Scientist: The target is a polymerase beta nucleotidyltransferase domain-containing protein from Candidatus Uhrbacteria: MKRDVILDSIRRLIQSELPEAEESYLFGSWAKGSAVPTSDIDIAVAGQCLLDEKKISSLRRLLETIPTLRKIDLIDLGRVDAAFREEILKHAKPL

The starting design is a 75-residue minibinder: SPEEEAEELEELFQELLEALSPQLPGLSPAEIDRMADRSLAAALARRRSPAFRSPRKRERIRENLHKHLRIRAAQ

Co-folded model of the target and the binder:
């Protein structure tokens, strides 16, 4: 599955399962342009208010159904400390 | 190259997933796994690329084939 198709599938699941996530980002090696084809796909989400943990957990499970050999990691920016949030946002790109 | 090898692995996974999905109706999880294993073995026998010589990479394809065929069978 090509990178663009994987990212499109992720966007669609976020839109359907977590519409409260008004911001979504690709971060990590894929955002920096340093990804190799086997690199994990790192996704960050944020809402105007703190996102529902049950919806986050459900979304993580649904992301596992995307048919790719790559691992997809989901981070809630509202639940990470300020230092980690700043590091994520340095090279993050809107999803 | 590592990039070409990773793409070959992903392409084989996608090829087998799509080819085997129509055969899922009526199969138990064990039957799905056995079908996937036979098809993967046949596909690997036809492939000469170094990408497919790694036991870890072959096992990653196998595990993901089992997982995703079972997901599709449940839908």
């Amino acid at each position: 599955m090509k990178r663009d198709v994987i990212l499109d599938s992720i966007r669609r699941l976020i839109q359907s399962e977590l519409p409260e996530a008004e911001e979504s980002y690709l971060f990590g090696s894929w955002a920096k342009g340093s990804a190799v084809p086997t690199s994990d796909i790192d996704i960050a989400v944020a809402g105007q208010c703190l996102l529902d943990e049950k919806k986050i957990s459900s979304l993580r499970r649904l992301l596992e159904t995307i048919p790719t050999l790559r691992k997809i990691d989901l981070i809630d920016l509202g639940r990470v400390d300020a230092a980690f949030r700043e590091e994520i946002l340095k090279h993050a790109k809107p999803l | 190259s590592p990039e070409e090898e990773a793409e070959e692995l992903e392409e084989l996974f996608q090829e087998l997933l799509e080819a085997l999905s129509p055969q899922l109706p009526g199969l138990s999880p064990a039957e799905i796994d056995r079908m996937a294993d036979r098809s993967l073995a046949a596909a690997l026998a036809r492939r000469r690329s170094p990408a497919f010589r790694s036991p870890r990479k072959r096992e990653r394809i196998r595990e993901n084939l089992h997982k995703h065929l079972r997901i599709r069978a449940a839908q």

Where do they meet?

Colleague: Binder helices 1 and 3 face a site made mostly of target loops: M1 and K2, V36 to T38, and I66 to R70, with helical E64 and T65 alongside. The structures are predictions, and every binding outcome is drawn from them, not measured.

Scientist: What happens with F13H in helix 1 and H68V in helix 3?

Colleague: Predicted binding is much weaker. Binder F13 originally lies against target P67, T68 and L69, and H68 against target T65 and P67. The variant cannot be placed reliably, and either substitution could be responsible.

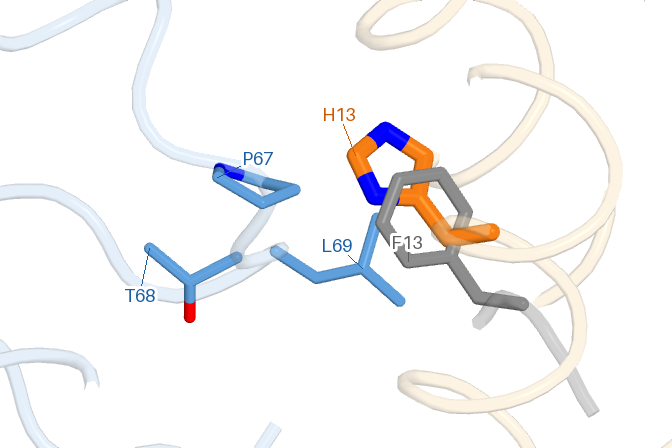
F13H beside target P67, T68 and L69, with the old side chain gray, the new one orange and target residues blue. Each close-up shows one of several predicted models, with close polar atoms joined by dashes; the text follows the consensus of the predictions, so the two can differ.

Scientist: And E10Q in helix 1 with I71L in helix 3?

Colleague: By the model, this is far less likely to bind. Binder E10 starts out hydrogen bonded to target T68 and the backbone of M1 and L69, while I71 meets target T65. Losing an acid could disturb those bonds, but there is no dependable structure to check.

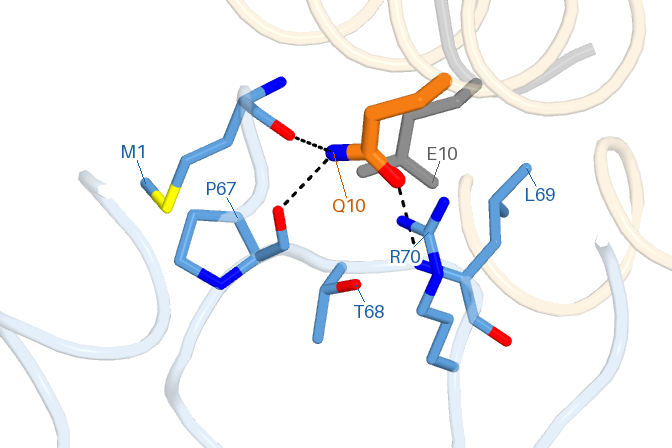
E10Q near target M1, T68, L69 and R70.

Scientist: What about Q14M alone, in helix 1?

Colleague: Predicted affinity is about level, so the start remains the running best. Glutamine touches target M1 and hydrogen bonds to the P67 backbone; methionine simply rests on P67. That nonpolar contact may offset the lost bond.

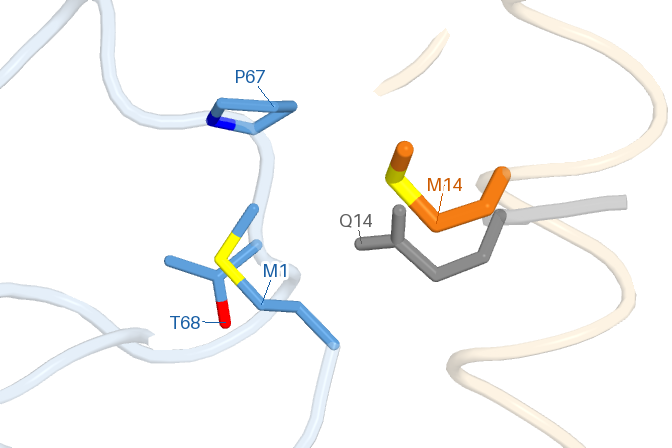
Q14M with target M1, P67 and T68.

Scientist: And E3L, near the beginning of that helix?

Colleague: Predicted binding is essentially unchanged, and E3 stays. Glutamate sits against target P37, which leucine only grazes, suggesting that this contact matters little.

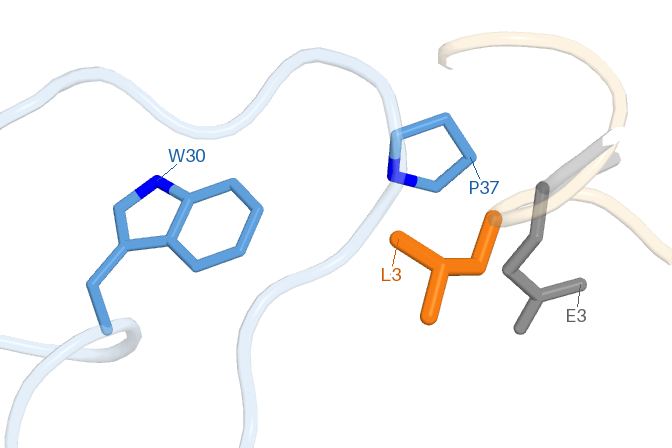
E3L beside target W30 and P37.

Scientist: How does the round with E11D in helix 1 and K57H in helix 3 go?

Colleague: Predicted affinity is higher, making this the running best. Neither acid at 11 holds a steady contact, and H57 merely brushes target P37 and T38, where lysine has no lasting partner. Elsewhere, binder P2, E5 and R60 gain target V36, P37 and T38 respectively, while E3 leaves P37. The benefit may be indirect.

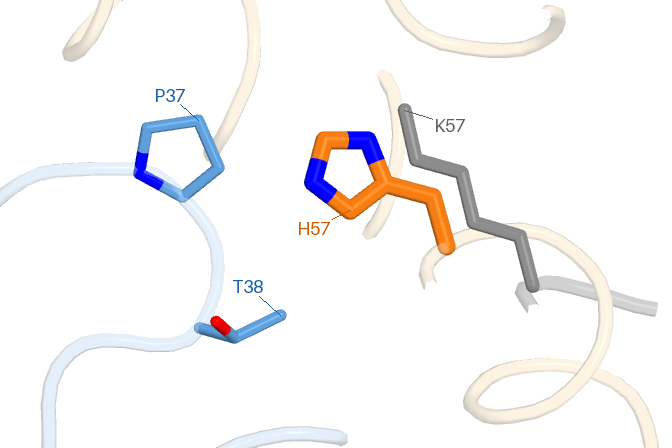
K57H near target P37 and T38.

Scientist: What of P2D with F13L, both in helix 1?

Colleague: The pair is computed to be unfavorable. Binder D2 keeps proline's contact with target V36 and adds P37, but L13 holds only target T68 and L69, losing P67. Binder Q14 also loses its bond to the P67 backbone. Leucine may cover this loop less well than a ring does.

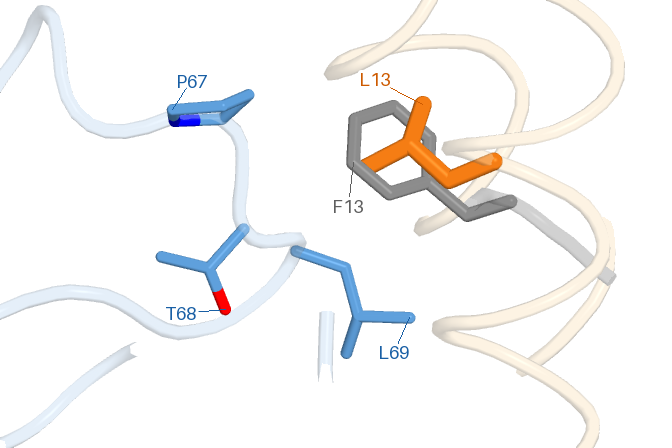
F13L against target P67, T68 and L69.

Scientist: And A6G with Q14Y, in the same helix?

Colleague: Predicted binding is stronger, and both carry forward. Binder Y14 retains glutamine's hydrogen bonds to the backbone of target M1 and P67, and now rests against P67 as well as M1. Aromatic rings often suit proline, which may explain the gain, though the substitution isn't isolated. G6 only skims target P37, alanine's former partner, and binder E10 releases target T68.

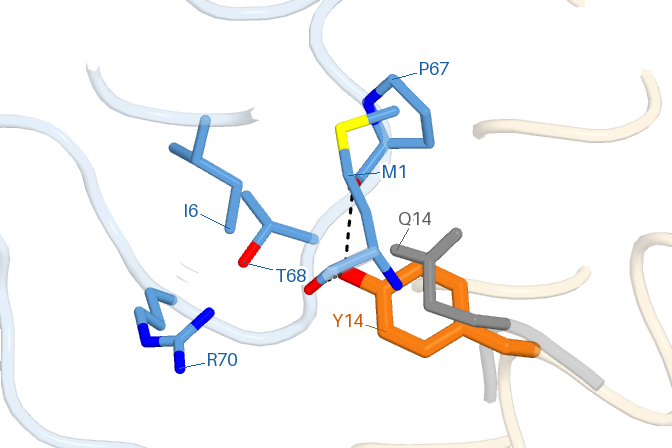
Q14Y among target M1, I6, P67 and T68.

Scientist: What do F13M and, in helix 3, K67R do?

Colleague: They lower predicted affinity. Methionine keeps phenylalanine's partners, but arginine loses lysine's salt bridge and packing with target E64, retaining just a backbone hydrogen bond. Binder Y14 loses its backbone bonds too. Any of these losses could contribute.

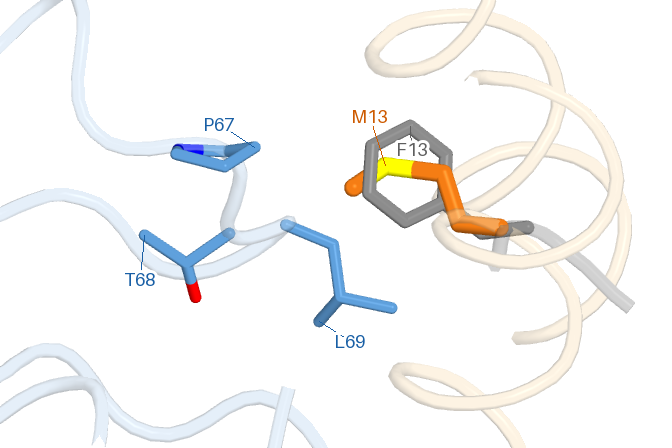
F13M beside target P67, T68 and L69.

Scientist: How about E10D by itself?

Colleague: It is computed to be favorable and joins the running best. Either acid forms a salt bridge with target R70, but now binder R60 and I61 also settle against target L69. Perhaps the shorter side chain lets helix 3 approach the loop while preserving the charge pair.

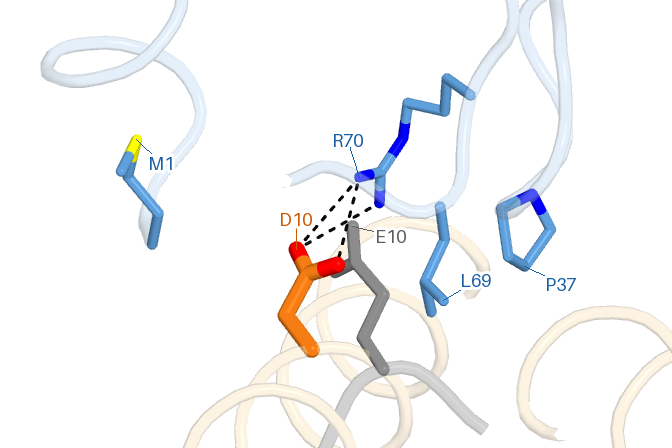
E10D with target M1, P37, L69 and R70.

Scientist: And I61N with I71N, both in helix 3?

Colleague: Predicted affinity is far lower. Binder I61 lies against target L69 beforehand, and I71 lightly touches target E64 and T65; afterward the binder's placement is uncertain. Asparagine is polar and a poor helix former, so the helix itself may suffer.

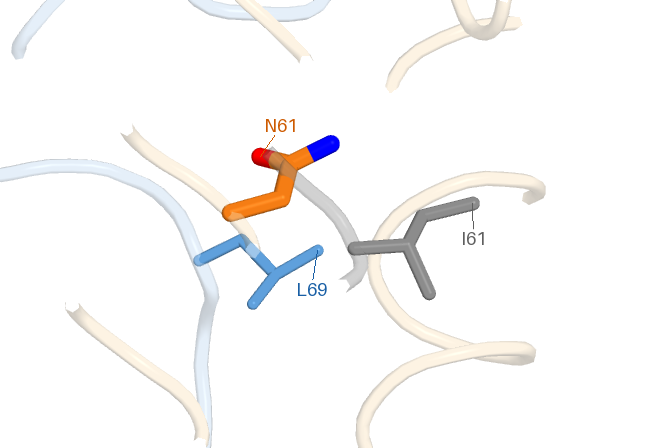
I61N next to target L69.

Scientist: What comes of L9V in helix 1 with R60L in helix 3?

Colleague: The design is more likely to bind, by the model, and becomes the running best. Binder V9 fits against target T38, whereas L9 only grazes target P37 and L69. L60 gives up arginine's backbone hydrogen bonds to target T38 and L69 but still leans on both. Binder E7 gains target P37, and I61 leaves L69. A better nonpolar fit may outweigh the lost bonds, with neither substitution separately credited.

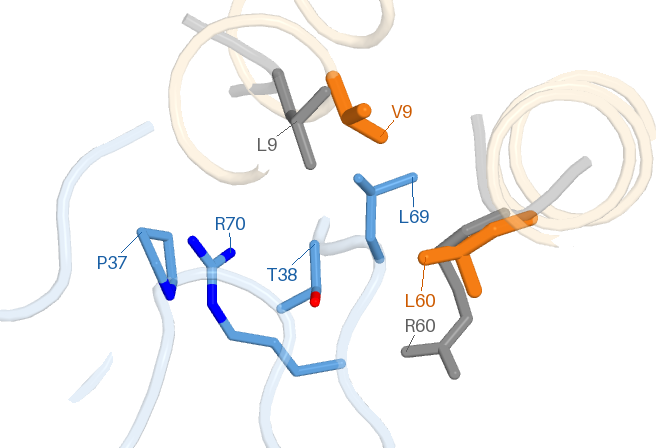
R60L and L9V around target P37, T38, L69 and R70.

Scientist: And E7K in helix 1 with L60N?

Colleague: Predicted binding weakens. Lysine drops glutamate's contact with target P37, and asparagine keeps target L69 but loses T38. Both plausibly loosen the hold on the same loop.

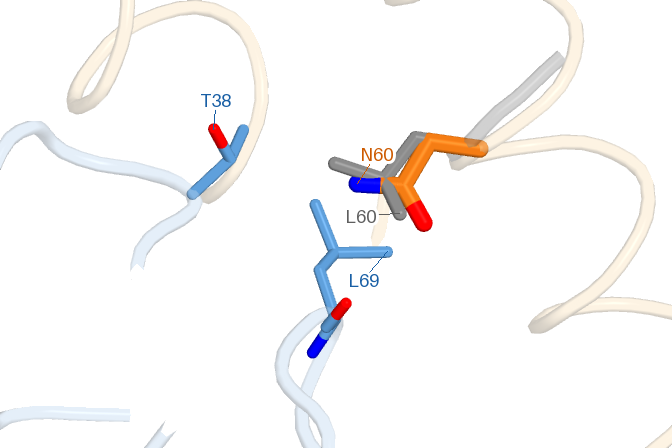
L60N beside target T38 and L69.

Scientist: What about the round with G6S and L60V?

Colleague: It is computed to be strongly unfavorable. Serine meets target P37 more fully than glycine, valine retains leucine's target partners T38 and L69, and binder E7 loses P37. These modest shifts don't explain so large a drop.

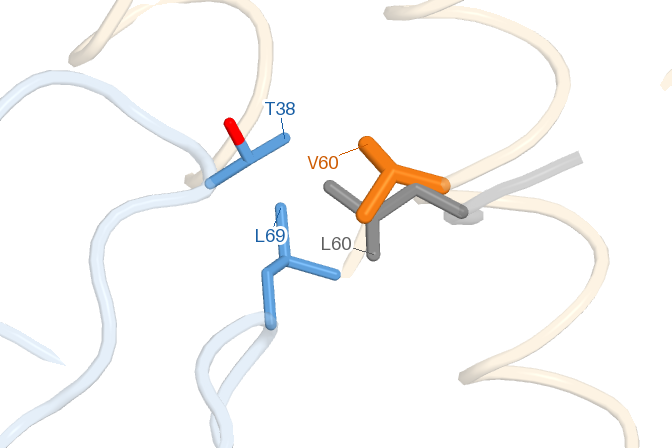
L60V with target T38 and L69.

Scientist: How do Y14K and, in helix 3, R72N fare?

Colleague: Predicted binding is much weaker. Lysine keeps target M1 but loses tyrosine's packing and backbone bond at P67. Binder H68 also leaves that proline, and N72 lacks arginine's faint touch there. Uncovering P67 is a likely cost.

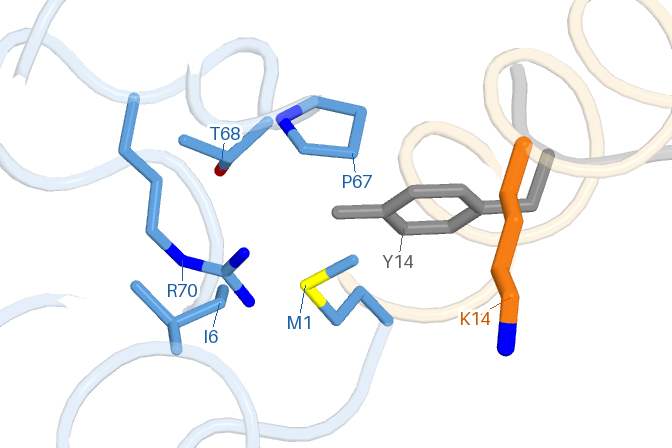
Y14K near target M1, I6, P67 and T68.

Scientist: And F13I with L60M?

Colleague: The model makes binding far less likely. In the running best, binder F13 covers target T68 and L69, and L60 covers target T38 and L69. The variant has no trustworthy bound arrangement. Both replacements are hydrophobic, so shape may matter here.

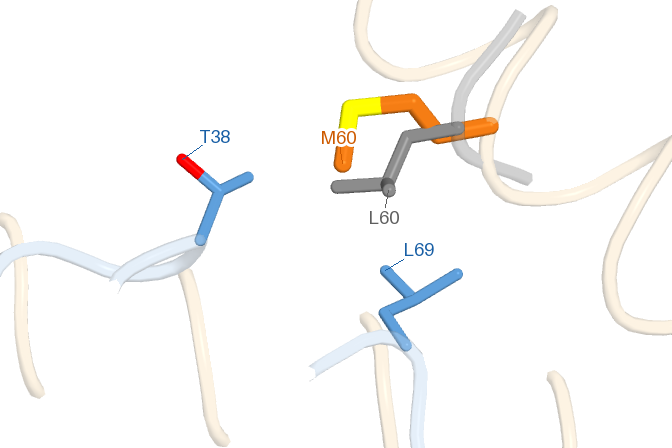
L60M near target T38 and L69.

Scientist: What happens with D10N and D11L?

Colleague: Predicted affinity falls sharply. Binder D10 forms a salt bridge with target R70, and by now D11 has one with target K2. N10 instead bonds to the target's P37 backbone and touches L69, while L11 finds no steady partner. Losing the charge pairs probably outweighs those new contacts.

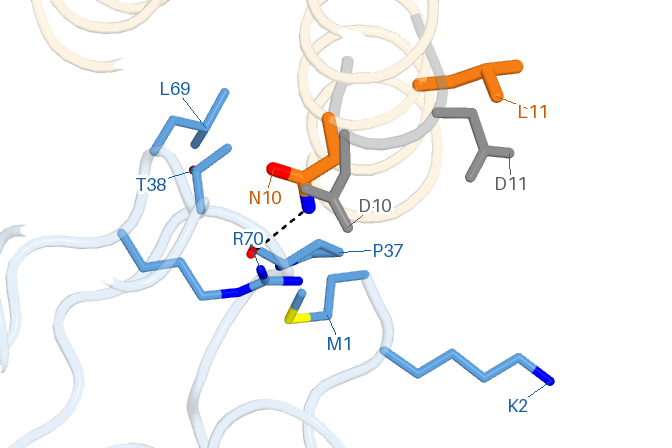
D10N and D11L with target K2, P37, L69 and R70.

Scientist: Which design is best overall?

Colleague: The one carrying A6G, L9V, E10D, E11D, Q14Y, K57H and R60L, with a confidently modelled interface and much stronger predicted binding than the start: SPEEEGEEVDDLFYELLEALSPQLPGLSPAEIDRMADRSLAAALARRRSPAFRSPRHRELIRENLHKHLRIRAAQ

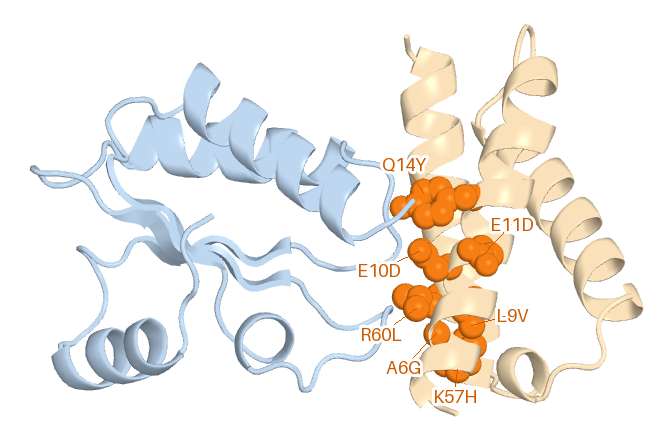
The final complex, with the target pale blue, the binder pale orange and side chains that differ from the start as orange spheres.

Scientist: So what does this target want from a binder?

Colleague: The predictions favor acids at binder positions 10 and 11, facing target R70 and K2, and aromatics at 13 and 14: phenylalanine over target T68 and L69, and tyrosine over M1 and P67. They also favor nonpolar V9 and L60 against target T38, with binder L60 and N64 meeting target L69. Binder K67 pairs with target E64, and binder H68 covers target T65 and P67. Binder E3 and E7 rest on target P37, though position 3 tolerates leucine.

They disfavor neutralizing the acids at 10 and 11, replacing F13, putting lysine at 14, exchanging L60 for asparagine, valine or methionine, and turning I61 and I71 into asparagines. Only E10D improves the prediction in isolation, so the other preferences rest on paired substitutions and modelled contacts.